User: The target is small ribosomal subunit protein eS24 from a Candidatus Jordarchaeia archaeon.

Target sequence: MEISIISRKENPLLEREEITFIVDHNSQGTPSIEEVRNKLAAILAADIQKLYIKNIKSEYGMTRSKGTARLYKTVERAKQVEQKHTIMRNLGEKVVKEKKKEGPAKPAKPAKPKTK

Starting minibinder: GHHYSDEEYDKIDDIRTYLLEMMEFLKMILKEIAKKYGKNSSIYKYYYRKFRKPYNIDERILKMLDQ

Predicted complex (target, then binder):
């Protein structure tokens, strides 16, 4: 898998860079966000905690994908600005199964409703 | 039932980005007013109240869009 950077544009208001890239993945299927994020961070010489893959869309033919990513100035900025959906996909979505609402969401006092 | 498609998440992200940029621009204006007139000035307090609504409401809207 090889990654080529198409463009990098600064967004000073949001304190991030907008990065567009191509992934050449010779194998079947689109690589995972985790694989791309690790490699892209190395290419950019960037702190991976500040780098978030927004999307990776395969092109017809299954050997190339085009993606966009954001590199924030600080982790705190990323938490403020980046879409939560994107953050979760980047930080390890294995917990998605348990995110059924995390229950802190009030275990729904069933006791009360049960009176009616 | 609120599973958005990737295309819908991209549209939501565009709207969020626009709103976030507007919020940051308003913050910059308030910083310049504070620098020039001071945070205790009536002109600063006036513009802080005018911009406070979009500043706080935008964060709530962003949370709703970020489901």
């Amino acid at each position: 898998m090889e990654i080529s950077i198409i463009s990098r544009k600064e967004n000073p208001l949001l304190e991030r860079e907008e990065i567009t890239f191509i992934v050449d993945h010779n194998s079947q299927g689109t690589p995972s966000i985790e694989e791309v994020r690790n490699k892209l961070a190395a290419i950019l010489a960037a702190d991976i905690q500040k780098l978030y893959i927004k999307n990776i869309k395969s092109e017809y033919g299954m050997t190339r994908s085009k993606g966009t990513a954001r590199l924030y100035k600080t982790v705190e900025r990323a938490k403020q600005v980046e879409q939560k959906h994107t953050i979760m996909r980047n930080l390890g979505e294995k917990v998605v199964k348990e995110k059924k609402k995390e229950g802190p969401a009030k275990p729904a006092k069933p006791a009360k409703p049960k009176t009616k | 039932g609120h599973h958005y498609s990737d295309e819908e998440y991209d549209k939501i992200d565009d709207i969020r980005t626009y709103l976030l940029e507007m919020m940051e621009f308003l913050k910059m204006i308030l910083k310049e007013i504070a620098k020039k007139y001071g945070k205790n000035s009536s002109i600063y307090k006036y513009y802080y109240r005018k911009f406070r609504k979009p500043y706080n409401i935008d964060e709530r809207i962003l949370k709703m869009l970020d489901q």

The structures and binding effects discussed here are computed predictions rather than measurements.

What happens with Y9->F, R16->F and L20->M in the binder?

Advisor: In the binder's first helix, Y9 rests on target H85, R16 touches target Q83 and hydrogen-bonds to the V81 backbone, and L20 meets target L14 and V81. Predicted binding is reduced, so the starting design remains the running best. The mutant has no reliable pose. Phenylalanine cannot make arginine's side-chain hydrogen bond, which may contribute.

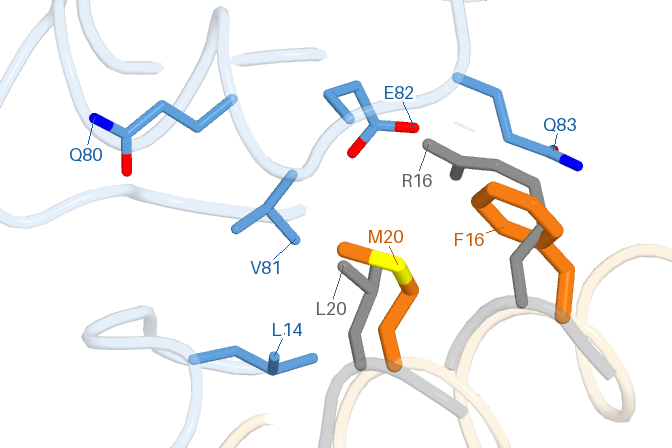
R16->F and L20->M near target L14, V81 and Q83, with old side chains gray, new ones orange and target residues blue. Throughout, dashed lines are the polar contacts of just the one model drawn; only those that persist from model to model count as bonds in the text.

User: What about F25->N and F51->Y?

Advisor: F25 grazes target L13, while F51, in the second helix, has no steady partner. Predicted affinity rises, and both mutations carry forward. N25 sits more firmly against L13, perhaps because it is smaller, but Y51 could contribute despite lacking a lasting contact.

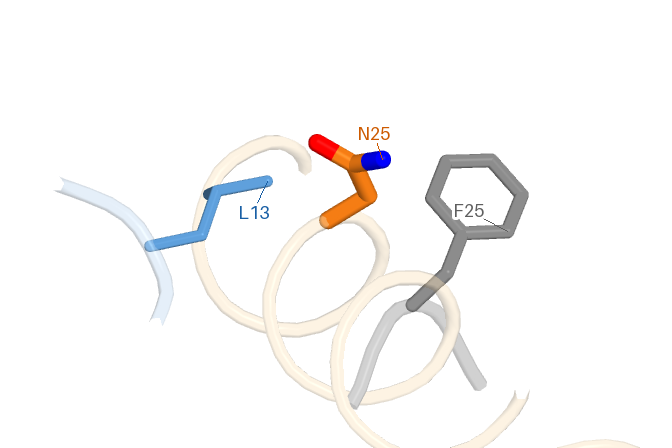
F25->N beside target L13.

User: And Y9->L with N25->Y?

Advisor: Y9 lies against target H85 and has a backbone hydrogen bond with Q83; N25 touches target L13. Predicted binding is much weaker, so neither mutation stays. Y25 still meets L13, but L9 loses both partners, suggesting that leucine cannot replace tyrosine's reach and polarity.

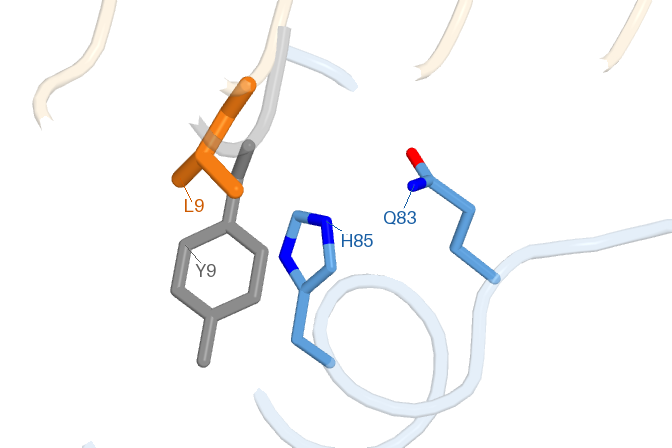
Y9->L beside target Q83 and H85.

User: How do Y9->Q, D13->E and E24->N fare?

Advisor: Y9 contacts target Q83 and H85. Farther along the helix, D13 forms salt bridges with target K54 and R70, and E24 pairs with target R77 while touching L13. Predicted affinity falls sharply, and the running best stands. No dependable pose emerges, though losing an aromatic ring and E24's charge could both matter.

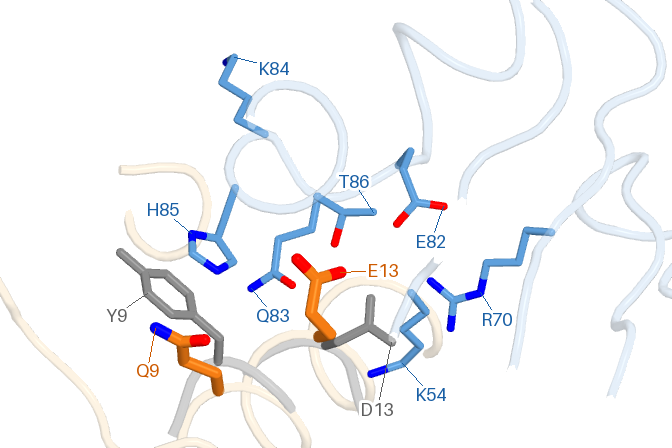
D13->E and Y9->Q overlaid on the earlier pose, near target K54, R70, Q83 and H85.

User: What if Y9->L comes with D13->H?

Advisor: Y9 meets target Q83 and H85, while D13 bridges target K54 and R70 close to the like-charged E82. The pair is expected to reduce affinity greatly and is dropped. The mutant's placement is uncertain; a mostly neutral histidine would probably give up the salt bridges just as the tyrosine ring is lost.

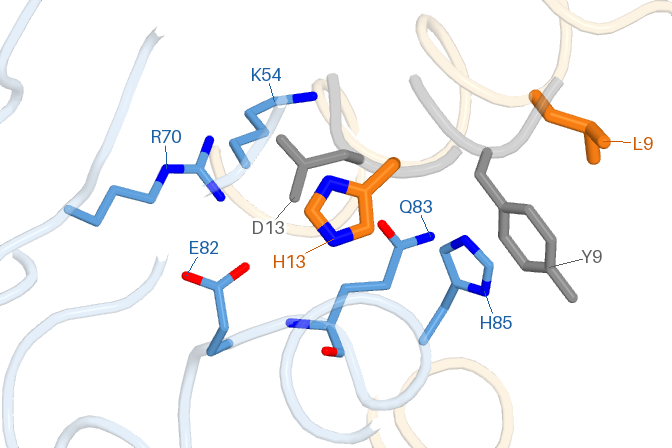
D13->H and Y9->L overlaid on the earlier pose, near target K54, R70, E82 and H85.

User: What do N25->F and K50->L do?

Advisor: N25 touches target L13, and K50, in the second helix, has no steady partner. Predicted binding is far weaker, leaving the running best as it is. F25 only brushes L13, and binder L20 loses target L14, although binder R16 gains a hydrogen bond to the target's E82 backbone. Looser hydrophobic packing may be responsible.

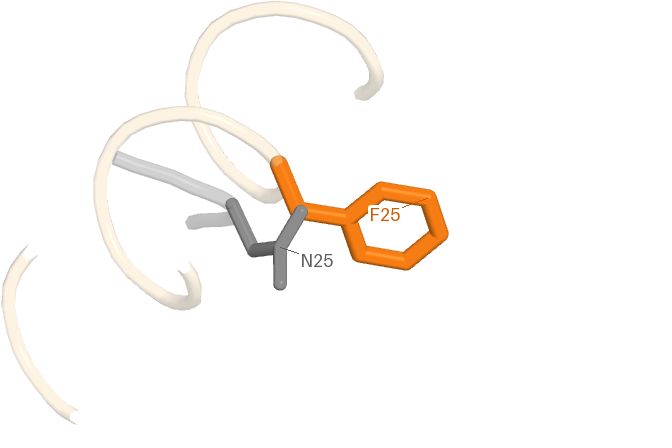
N25->F, with the old binder overlaid on the new pose and no target residue close enough to draw.

User: How about E21->T and K45->R?

Advisor: E21 hydrogen-bonds to target N11 and lies against L13 and L14; K45, in the second helix, has no lasting contact. Predicted binding is improved, making this the running best. The pose shifts: T21 keeps the N11 bond, R45 reaches target P107, and binder D10 gains a hydrogen bond to target N55. An uncharged side chain may suit the leucine patch better, though neither mutation is isolated.

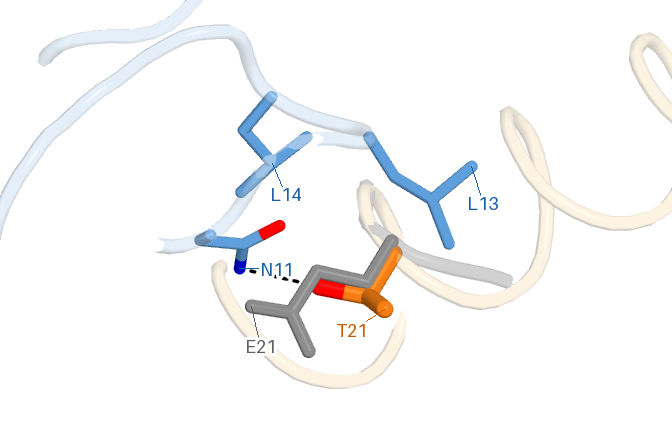
E21->T near target N11, L13 and L14, with the old binder overlaid on the new pose.

User: And D13->T, T17->E and K39->L?

Advisor: D13 pairs with target K54 and R70, T17 hydrogen-bonds to target R16, and loop residue K39 shares a backbone hydrogen bond with target A108. Predicted affinity decreases steeply, and the mutant is set aside. With no reliable pose, disruption of the first helix's polar network is only a plausible explanation.

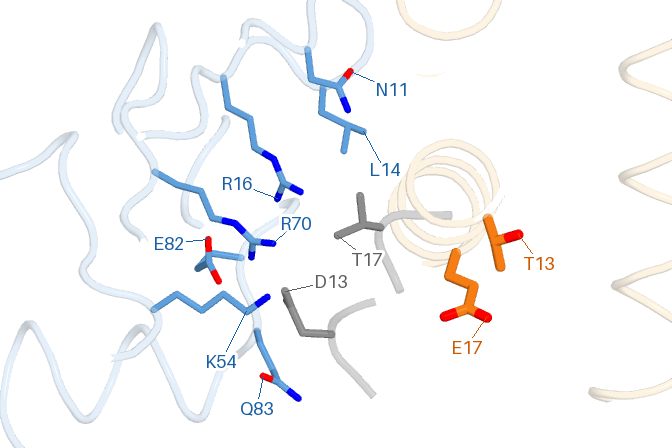
D13->T and T17->E overlaid on the earlier pose, near target R16, K54 and R70.

User: What comes of D13->N with N25->Y?

Advisor: D13 bridges target K54 and R70, while N25 now only skims target L13. Predicted binding is greatly reduced, so the running best holds. The mutant cannot be placed with confidence. In this sequence, removing the aspartate's charge may be costly.

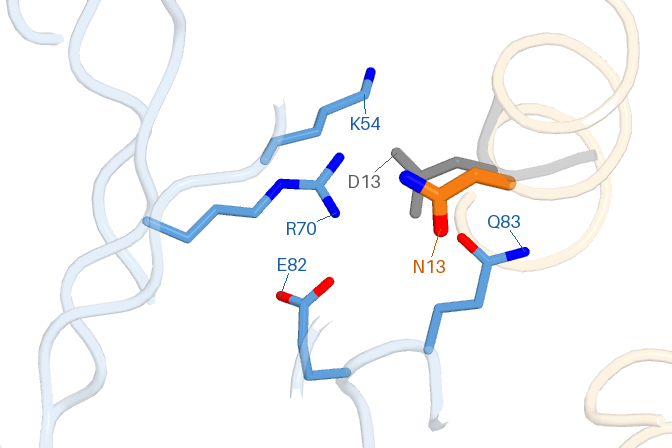
D13->N overlaid on the earlier pose, near target K54, R70, E82 and Q83.

User: What about D6->E, D13->N and L26->Y?

Advisor: D6, early in the first helix, forms a salt bridge with target R89. D13 pairs with target K54 and R70, and L26 has no steady target contact. Predicted affinity falls a long way, and nothing carries forward. The pose is too uncertain for contacts to explain the loss.

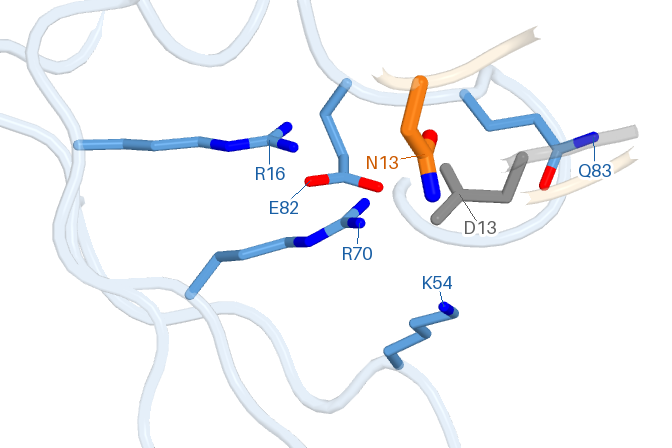
D13->N overlaid on the earlier pose, near target R16, K54, R70 and E82.

User: And D6->E with K31->R and D58->N?

Advisor: Of these, only D6 has a steady partner, target R89. Predicted binding is stronger, and all three join the running best. In a shifted pose, E6 keeps the salt bridge and adds a hydrogen bond to target H85, while binder K27 gains target A105 and K106. Glutamate's extra reach may help, though R31 and N58 could act indirectly without lasting contacts.

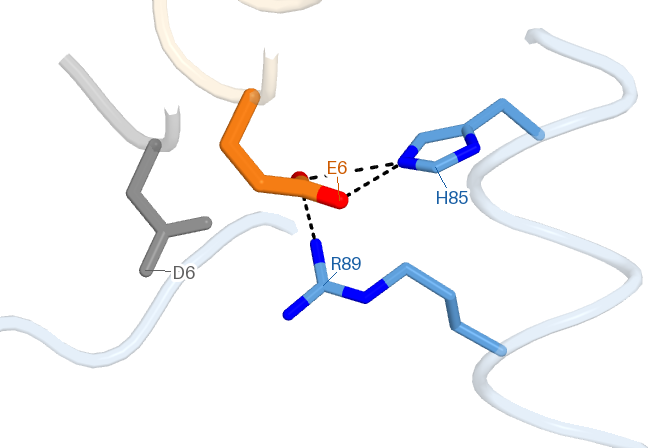
D6->E beside target H85 and R89.

User: How do K27->F and R45->M compare?

Advisor: Both sites face the target's proline-rich tail. K27 hydrogen-bonds to the A105 backbone and lies along A105, K106 and P107; R45 rests on P110 and P113. Predicted affinity decreases, so both mutations are dropped. F27 keeps the packing without the hydrogen bond, and M45 only grazes target P110 and K112. Long polar side chains may hold this tail better.

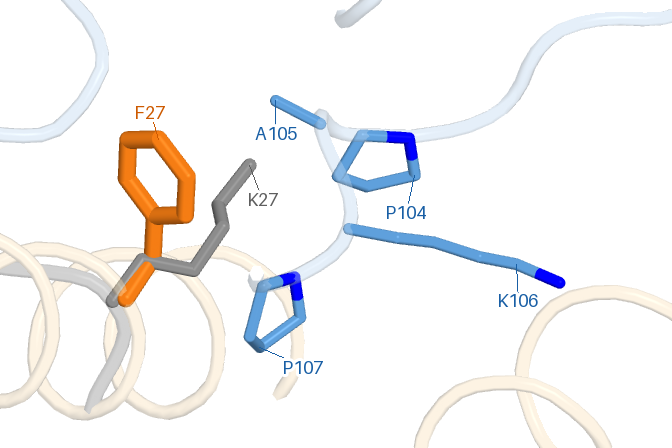
K27->F beside target P104, A105, K106 and P107.

User: What happens with Y9->T and N25->A?

Advisor: Y9 engages target Q83 and H85, and N25 sits against target L13. Predicted binding is weaker, and the running best stays. T9 has no steady contact, A25 hardly reaches L13, and binder E6 trades target H85 and R89 for K57. Both replacements may be too short to fill their sites.

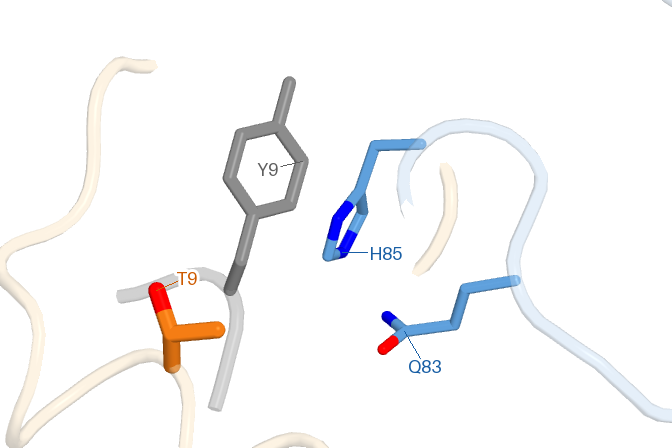
Y9->T beside target Q83 and H85.

User: What about E24->P and R45->I?

Advisor: E24 touches target L13 and pairs with R77, while R45 meets target P110 and P113. These mutations are expected to reduce affinity substantially and are not kept. No trustworthy pose emerges. Proline removes the charge and probably distorts the first helix, although isoleucine may add to the loss.

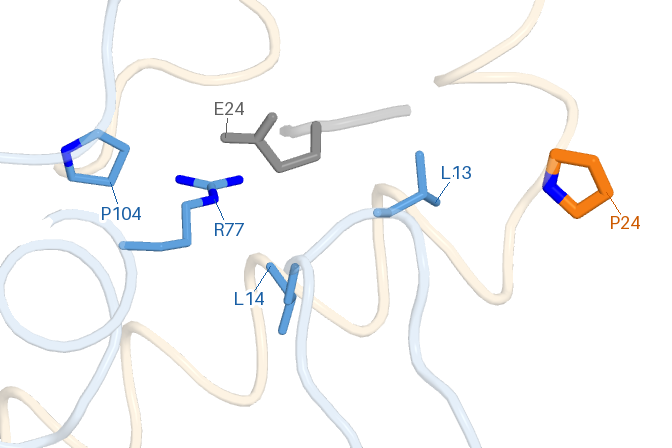
E24->P overlaid on the earlier pose, near target L13, L14, R77 and P104.

User: And E24->H with E59->D?

Advisor: E24 forms a salt bridge with target R77, as does E59, in the second helix, with target K106. Predicted affinity falls sharply, leaving the running best in place. H24 lies against target L13 and L14, but both salt bridges vanish and binder K27 loses packing against the tail. The lost charge pairs probably outweigh the added leucine contact.

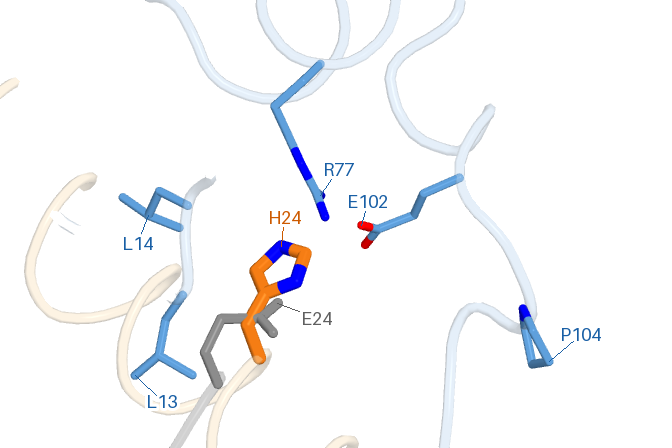
E24->H near target L13, L14 and R77.

User: What do D13->N, N25->Y and Y55->E give?

Advisor: D13 bridges target K54 and R70, and N25 touches target L13. Y55, in the second helix, hydrogen-bonds to the target's A105 backbone and rests on K106 and P107. Predicted binding is much weaker, and the mutant is discarded. Its pose is unreliable, but losing an aromatic surface for the tail may contribute.

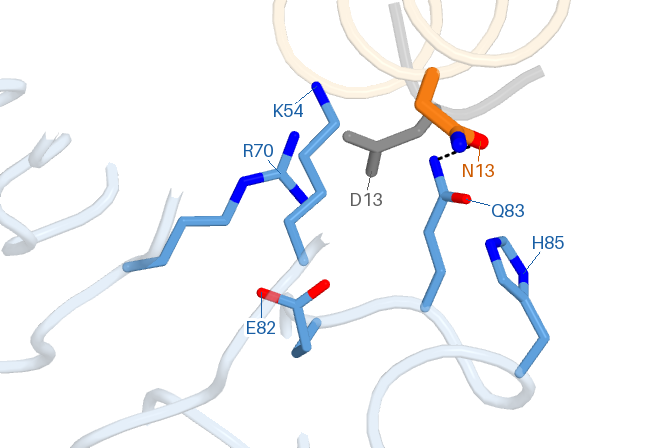
D13->N near target K54, R70, E82, Q83 and H85.

User: And D13->N, N25->Y and K50->L?

Advisor: D13 pairs with target K54 and R70 beside the negative E82, N25 touches target L13, and K50 has no steady partner. Predicted affinity increases, and this becomes the running best. N13 hydrogen-bonds to target R70, E82 and T86 and touches K54 and Q83, while binder D10 gains a salt bridge to K54. Y25 only brushes L13, and L50 makes no lasting contact.

A neutral amide may relieve repulsion from E82. Yet each of these mutations also appears in mutants with much weaker predicted binding, so the benefit seems to depend on the combination and surrounding sequence, in a way the contacts do not fully explain.

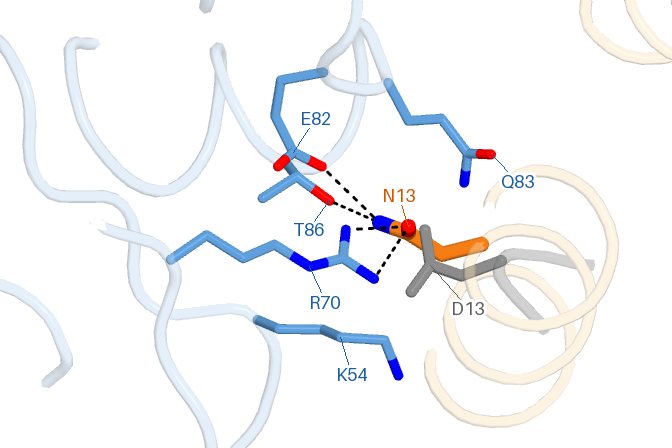
D13->N near target K54, R70, E82, Q83 and T86.

User: How about N13->Q and N40->V?

Advisor: N13 hydrogen-bonds to target R70, E82 and T86, while loop residue N40 grazes target A111. Predicted binding is greatly reduced, so neither mutation stays. The pose shifts: Q13 loses the E82 bond, V40 meets target A108 and P110, and binder Y9 and D10 lose backbone hydrogen bonds with the target. The longer amide may push this polar network out of alignment.

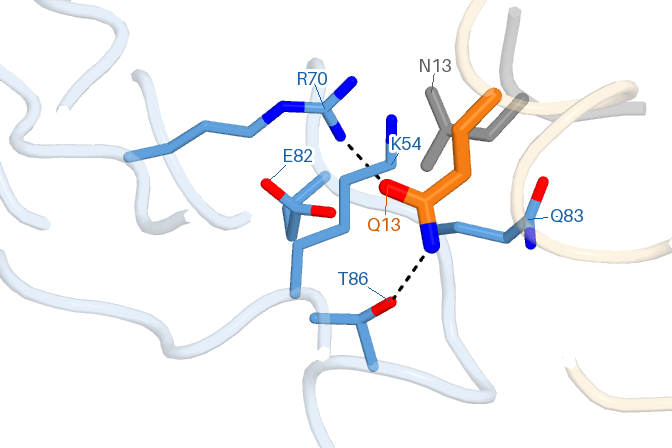
N13->Q near target K54, R70, E82, Q83 and T86.

User: What happens with Y48->R, L65->K and Q67->D?

Advisor: In the second helix, Y48 lies along target P107, K109 and P110, and L65 touches target Q83. Terminal Q67 rests on target K84 and hydrogen-bonds to its backbone. Predicted affinity decreases markedly, and the running best is retained. There is no dependable pose, but replacing packing residues with positive charges may suit this lysine-rich target poorly.

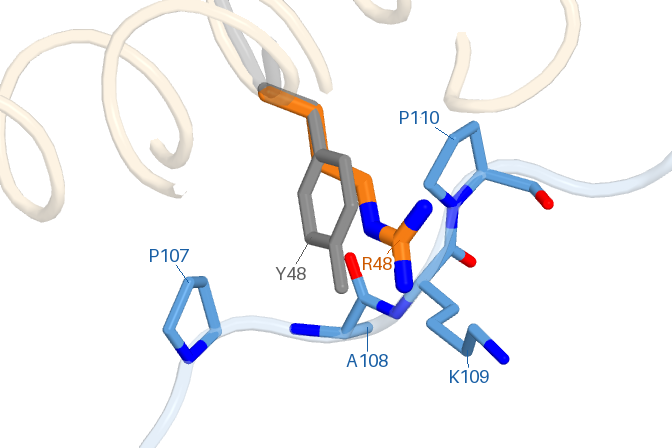
Y48->R overlaid on the earlier pose, near target P107, A108, K109 and P110.

User: Which design is best overall, and what does this target want from a binder?

Advisor: The best carries D6->E, D13->N, E21->T, F25->Y, K31->R, K45->R, K50->L, F51->Y and D58->N. Its predicted binding is far stronger than the starting design's, and its interface is modelled with confidence.

Final sequence: GHHYSEEEYDKINDIRTYLLTMMEYLKMILREIAKKYGKNSSIYRYYYRLYRKPYNINERILKMLDQ

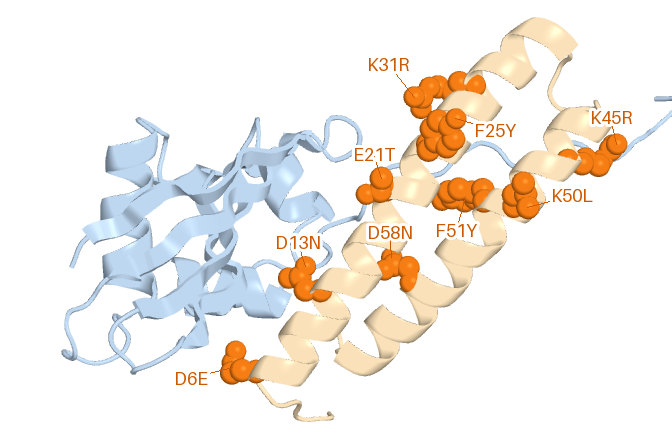
The final complex, with the target pale blue, the binder pale orange and side chains that differ from the start as orange spheres.

The predictions favor a first helix with acidic residues facing the target's positive charges: binder E6 against R89, D10 against K54 and K57, D14 against K54, and E24 against R77. They favor tyrosine at binder position 9 against target H85, and a short polar side chain at 13, where asparagine is favored over aspartate in only one combination. Binder T17 and T21 supply compact hydrogen-bonding groups, while L20 and M28 cover target L14 and L13.

Along the target's proline-rich tail, the predictions favor the aromatic surfaces of binder Y44, Y48, Y51 and Y55 and the long side chains of K27 and R45. Binder L65 and Q67 add contacts with target Q83 and K84.

They disfavor replacing binder Y9, lengthening residue 13, removing the charge at 24 or putting proline there, and swapping tail-facing tyrosines for charged residues. Every mutant combines several mutations, so these preferences for single positions remain inferences.